Researcher: A phenylalanine sits amid the helices and polar side chains of this site on a MarR-family transcriptional regulator from Odoribacter.

The target sequence is: MQNQIDTLRQLNYELIKNLGLFRQRAGLSFGQRHTLYHINAHQGLSIQELAELLQVDHSTMSRNVKKLMQADLVETFQDDADKRRKMIALSAVGRQVLDEATESINLTISNALQSLDEDEIENVITNLRKYSKALEGVR

The starting 87-residue minibinder is: MTEQELIQLIMKTAFYAEEAGVDTDDGDVTAEQLAEVAKKLAKDFPGISPKKIVDMLFFVLGFPKLPDEDIDKLKKEVLKELEEYVQ

Backbone model:
């Protein structure tokens, strides 16, 4: 049991590293990419909402958003429910760059799968799904 | 370290590295840039050891364009500078 736990702990680390989950992609740092992802998924967010989701302080989030605005990746609009609030949405360029970053991740996975046959791919998916489900249940 | 602290450390590593001009797709990253990031992280997370801050910094950034020996050299330089800073 302890050898299996040690092996899984090492594998978890290696998966994160080899997938490059935190790696810069399409010119976006992980922080920028994660910010754009949430803005897109929620169809707009305030700086305070972004700071809460990304679990960073407001000043750090504000500086990051300012850089994204200077790069034309995001734009502001007023919140209809509270006109004192500025909401942040993706620009057309921001959406394109986020899509490119997502495709970079997909290419990493696709390239890795080329070294596996169909049965091996199915085994990976099946067993990772089981492992992920078990971890979710004890979370 | 709590899950919340870990997430915060990861996110701040990414943001501070970008602010310092670190480009991990380019091989021209310097120990000075990385030490700047590490010092900000140590200030924000005073309960995390310099070794763990530096290990996390390099884990998050990855540096896919650098060979392992260059990464190890940078880690040692950044750790030395961070340890001197926090004394």
């Amino acid at each position: 049991m302890q050898n299996q736990i040690d092996t899984l702990r090492q594998l978890n680390y290696e998966l994160i590293k080899n997938l490059g989950l935190f790696r810069q992609r399409a010119g976006l740092s992980f922080g920028q990419r994660h910010t754009l992802y949430h803005i897109n998924a929620h169809q707009g967010l305030s700086i305070q909402e972004l700071a809460e989701l990304l679990q960073v302080d407001h000043s750090t989030m504000s500086r990051n958003v300012k850089k994204l605005m200077q790069a034309d990746l995001v734009e502001t609009f007023q919140d209809d429910a509270d006109k004192r609030r500025k909401m942040i949405a993706l620009s057309a360029v921001g959406r394109q760059v986020l899509d490119e970053a997502t495709e970079s991740i997909n290419l990493t996975i696709s390239n890795a799968l080329q070294s596996l046959d169909e049965d091996e791919i199915e085994n990976v998916i099946t067993n990772l799904r089981k492992y992920s489900k078990a971890l979710e249940g004890v979370r | 370290m709590t899950e919340q602290e870990l997430i915060q450390l990861i996110m701040k590593t990414a943001f501070y590295a970008e602010e310092a001009g670190v480009d991990t797709d380019d091989g021209d990253v310097t120990a000075e840039q990385l030490a700047e990031v590490a010092k900000k992280l140590a200030k924000d997370f005073p309960g995390i050891s310099p070794k763990k801050i530096v290990d996390m910094l390099f884990f998050v950034l990855g540096f896919p364009k650098l060979p392992d020996e260059d990464i190890d050299k940078l880690k040692k330089e950044v750790l030395k500078e961070l340890e001197e800073y926090v004394q």

Modeller: Every complex here is a computed model, so the outcomes are predictions too, not measurements. Each design is compared with the template, the best design so far.

Researcher: What do E18R and F59E do to the binder?

Modeller: E18, on helix 1, contacts target S29 and Q32 and forms a salt bridge with K67. F59, on helix 3, rests against target Y13, I16 and F22. The design underperforms badly in silico, with no reliable placement. Arginine may repel K67, and glutamate probably suits the hydrophobic patch poorly.

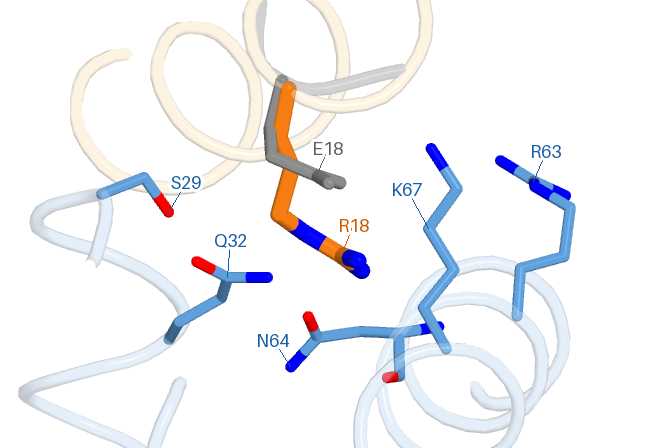
E18R overlaid on the template's pose near target S29, Q32 and K67, with the old side chain gray, the new orange and target residues blue. These views use one predicted model apiece and draw its polar contacts as dashes; the description keeps to bonds found in a majority of the models.

Researcher: And K12I with F59R? K12, on helix 1, pairs with target D57.

Modeller: It comes out far behind in the prediction, its docking uncertain. Removing the salt bridge and putting charge against the hydrophobic patch could both contribute.

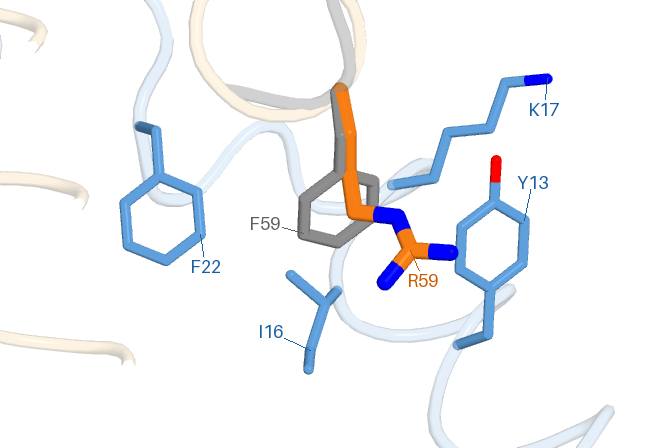
F59R overlaid on the template's pose, beside target Y13, I16 and F22.

Researcher: What about I7D and F15M, both on helix 1?

Modeller: I7 leans on target Q55, while F15 nestles among target G31, V56, T60, M61 and N64. This is a much poorer predicted binder, without a dependable pose. Aspartate offers less nonpolar surface, and flexible methionine may not replace a flat ring.

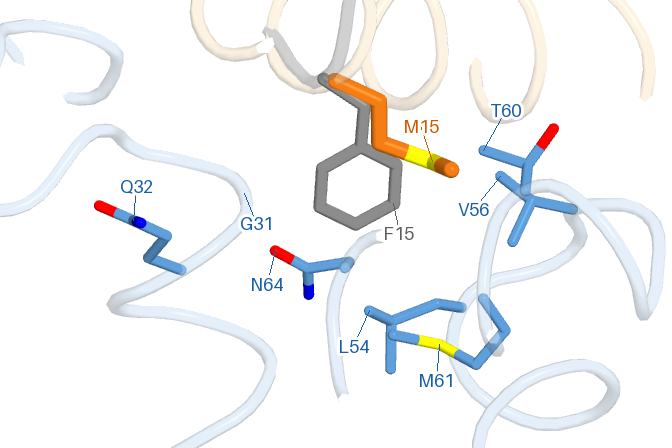
F15M overlaid on the template's pose, among target G31, V56, T60, M61 and N64.

Researcher: Suppose I7D comes with F15E instead?

Modeller: The predicted loss is again large, and the arrangement unresolved. Burying a charge in F15's pocket is probably costly, though I7D could hurt both designs.

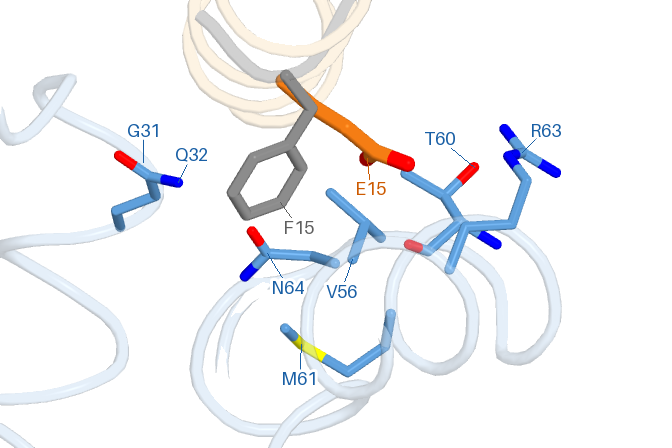
F15E overlaid on the template's pose, among target V56, T60, M61 and N64.

Researcher: How do E18N and F59Y fare, at the K67 salt bridge and the hydrophobic patch?

Modeller: They underperform in silico. N18 only grazes its target neighbours, and Y59 keeps target Y13 and F22 but loses I16. The missing charge or the added hydroxyl could be responsible.

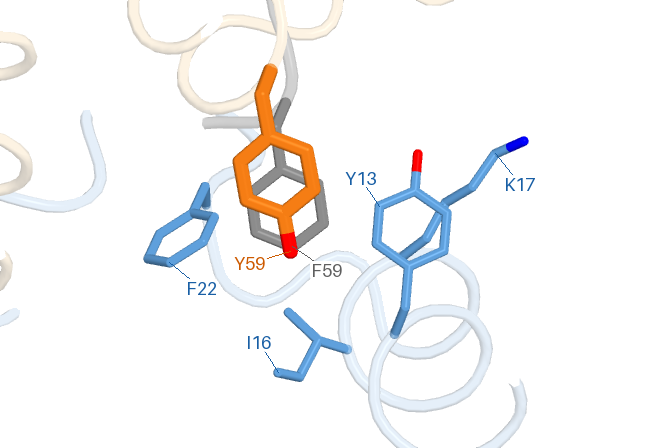
F59Y beside target Y13, I16 and F22.

Researcher: What if K12F replaces the partner of target D57 while F15M replaces the pocket ring?

Modeller: That falls far behind in the prediction. No trustworthy complex emerges, so contacts cannot explain it.

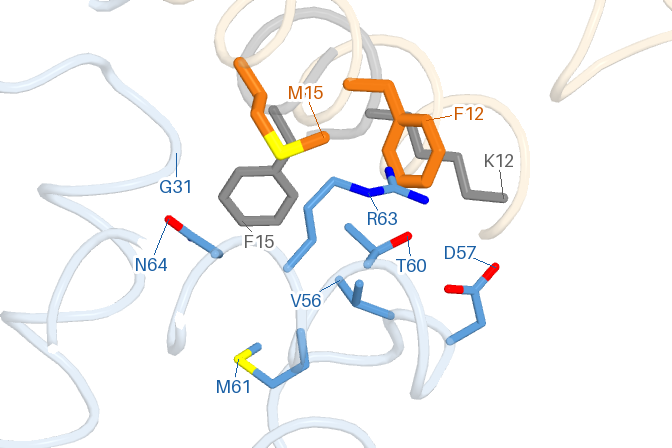
F15M and K12F near target V56, D57, T60 and M61.

Researcher: And K12L with V60N?

Modeller: Besides the lysine facing D57, this changes a helix 3 valine lying against target F22. The result is a large predicted loss, with no settled position. Leucine cannot hydrogen-bond to D57, and asparagine is probably too polar for F22.

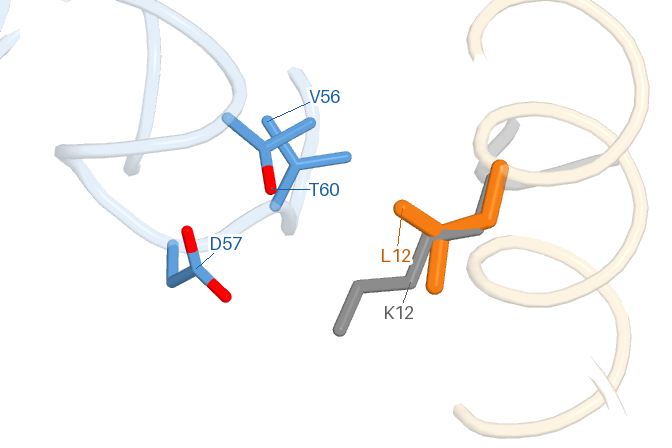
K12L near target V56, D57 and T60.

Researcher: What about Q4K and K12Y? Binder Q4 only brushes target Q55, and K12 holds that salt bridge.

Modeller: This design comes out ahead in the prediction and becomes the template. K4 remains peripheral. Y12 lies against target V56 and T60 and hydrogen-bonds to D57, including its backbone, while binder Q8 gains a hydrogen bond to the Q55 backbone. Tyrosine plausibly helps by combining a ring with a polar tip, though its effect is not isolated.

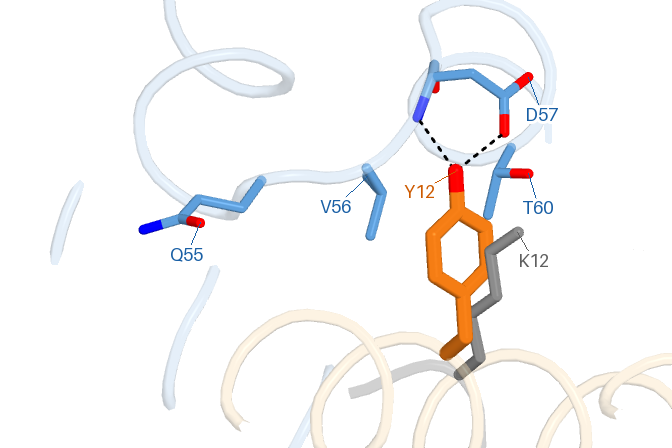
K12Y beside target Q55, V56, D57 and T60.

Researcher: From there, what do F15N and Y16H do?

Modeller: F15's pocket now includes target L54, whereas binder Y16 hardly reaches target R63. The pair underperforms severely in silico and cannot be placed reliably. I suspect small, polar asparagine leaves the pocket underfilled.

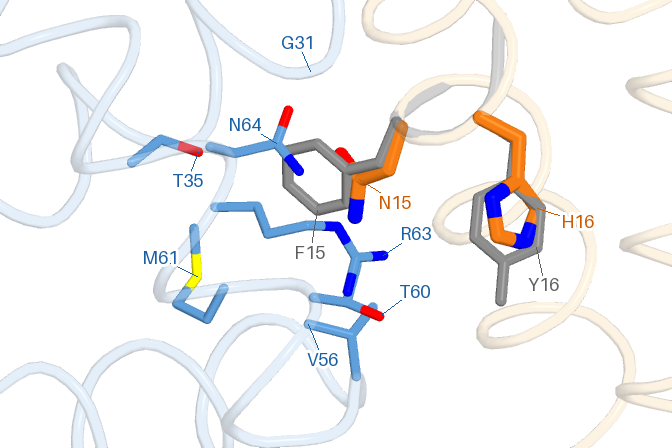
F15N and Y16H overlaid on the template's pose, near target V56, T60, M61 and R63.

Researcher: And K4L with M11V?

Modeller: K4 skims target Q55, and M11, on helix 1, reaches target F30, H34 and L54. It is a poorer predicted binder. L4 now contacts Q55, but V11 trades methionine's partners for target V56. Valine seems too short, despite contacts gained at binder A14 and E18.

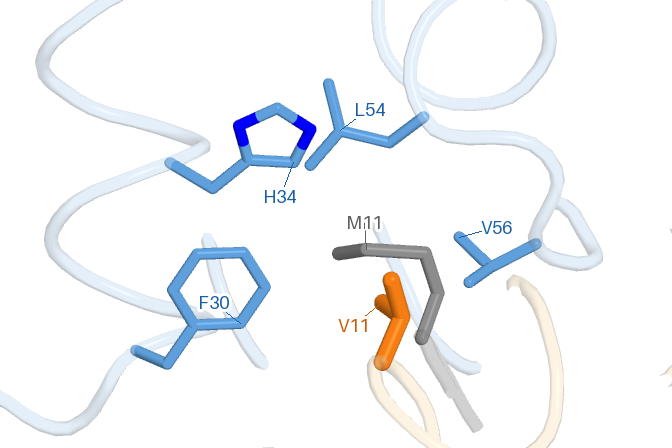
M11V near target F30, H34, L54 and V56.

Researcher: What happens with E19W and V60I?

Modeller: E19, on helix 1, pairs with target R63 and hydrogen-bonds to N64, while V60 meets target F22. The design outperforms the template in silico, so both substitutions carry forward. W19 spreads across target T60, R63, N64 and K67, I60 only grazes F22 and R23, and binder E18 gains a hydrogen bond to target S29. Tryptophan's broad surface may offset the lost salt bridge.

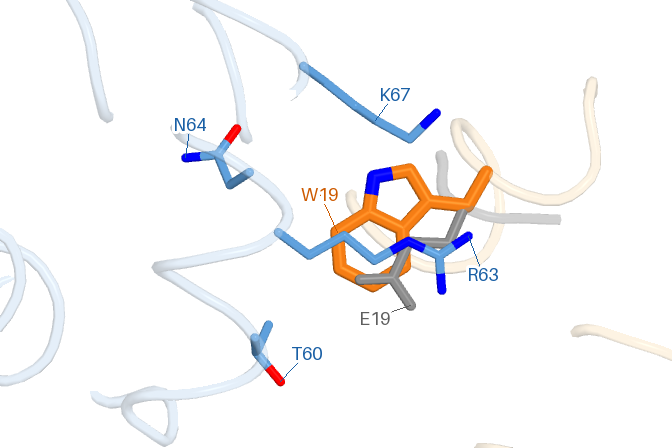
E19W beside target T60, R63, N64 and K67.

Researcher: How about A14F and E18D? Binder A14 touches target F30, and E18 hydrogen-bonds to S29 and Q32.

Modeller: That brings a predicted loss. F14 reaches target F22, F30 and G31, but binder I10 and M11 lose F30, suggesting the ring crowds its neighbours. D18 keeps only the S29 bond.

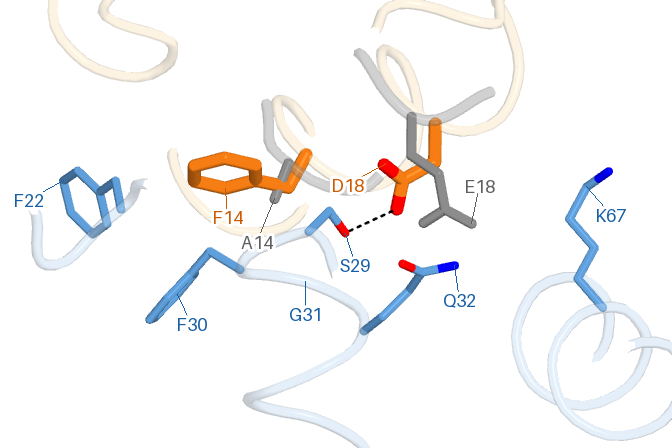
A14F and E18D near target F22, S29, F30 and Q32.

Researcher: And A14F with I60V, restoring valine where isoleucine skims target F22 and R23?

Modeller: It comes out far behind in the prediction. V60 scarcely meets F22, while F14 makes the same contacts and M11 again loses target F30, consistent with crowding.

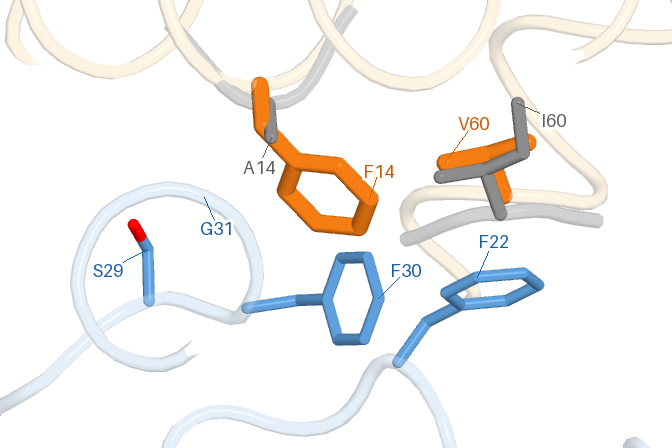
A14F and I60V near target F22, F30 and G31.

Researcher: What about E18D with W19E, shortening the partner of target S29 and Q32 and removing the ring over R63?

Modeller: This is a better predicted binder and the new template. D18 hydrogen-bonds to S29 and has a backbone hydrogen bond with target K67. E19 regains R63 and N64, and binder F15 recovers target M61, lost when W19 and I60 arrived. These acids may fit the basic edge well together. Since E18D also appears in a losing design and W19 in a winning one, context seems to matter.

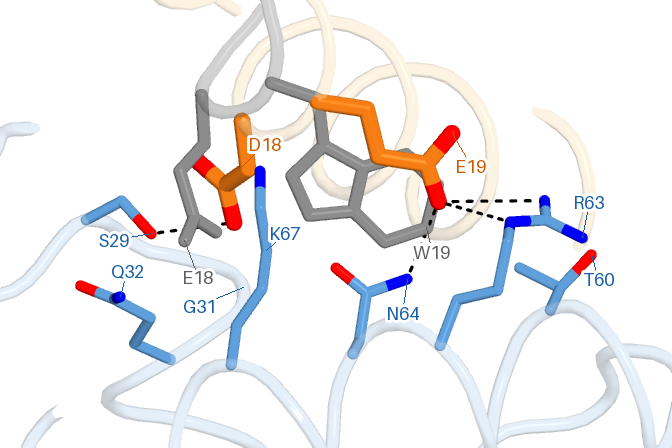
E18D and W19E near target S29, R63, N64 and K67.

Researcher: And A14F with F15M? A14 now just brushes target F30 and G31, beside F15 in its pocket.

Modeller: The predicted loss is large. F14 contacts target F22, F30 and G31, while M15 lacks the ring's contacts with G31 and L54. A ring at binder position 14 apparently cannot replace one at 15.

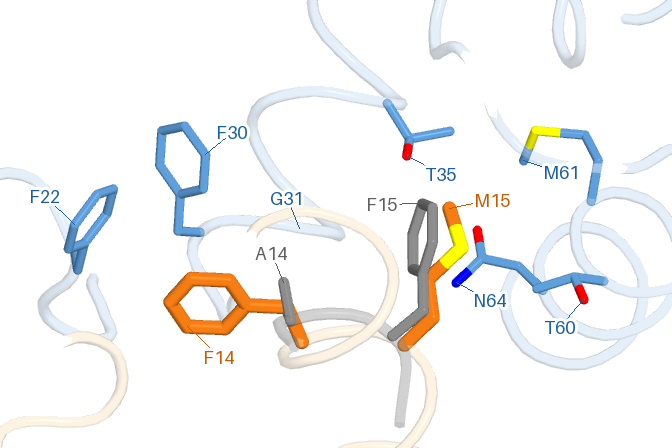
F15M and A14F among target F22, F30, G31, T60 and M61.

Researcher: What do E19R and F59I do? E19 pairs with target R63, and F59 sits against Y13 and I16.

Modeller: They underperform heavily in silico, leaving the binding mode uncertain. Arginine may repel R63, and isoleucine may cover the hydrophobic patch less well.

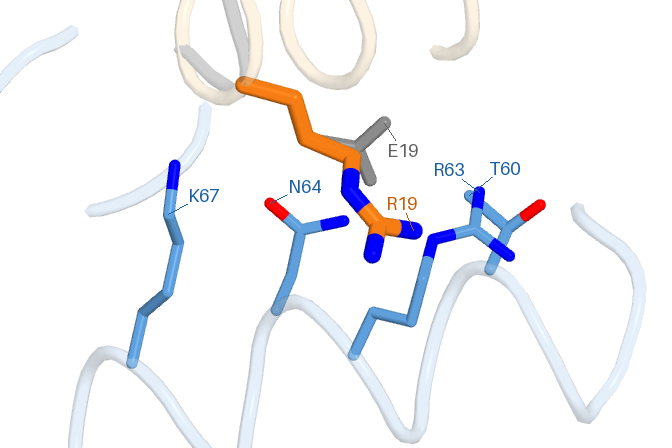
E19R overlaid on the template's pose, near target R63, N64 and K67.

Researcher: Which design is best overall?

Modeller: The one carrying Q4K, K12Y, E18D and V60I, with position 19 back to glutamate. It is a far better predicted binder than the start, with a confidently modelled interface.

Its sequence is: MTEKELIQLIMYTAFYADEAGVDTDDGDVTAEQLAEVAKKLAKDFPGISPKKIVDMLFFILGFPKLPDEDIDKLKKEVLKELEEYVQ

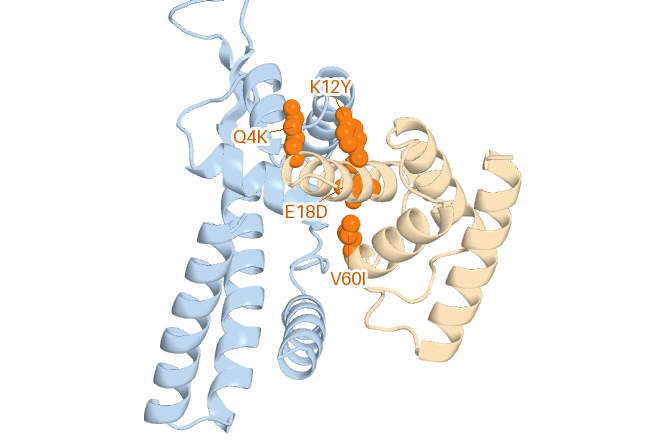
The final complex, with the target pale blue, the binder pale orange and side chains differing from the start as orange spheres.

Researcher: So what does this target want from a binder?

Modeller: The predictions favor a helix with phenylalanine at 15 in the pocket by target V56 and M61, long methionine at 11 reaching target F30, H34 and L54, and tyrosine at 12 hydrogen-bonding to target D57. They favor a small residue at 14 and acids at 18 and 19 facing target S29, R63 and K67, although tryptophan also fits at 19. On helix 3, phenylalanine at 59 and valine or isoleucine at 60 cover target Y13, I16 and F22.

They disfavor charge at binder positions 15 and 59, bulk at 14 and arginine facing the basic edge. Because the substitutions come in pairs, each single-position preference remains an inference.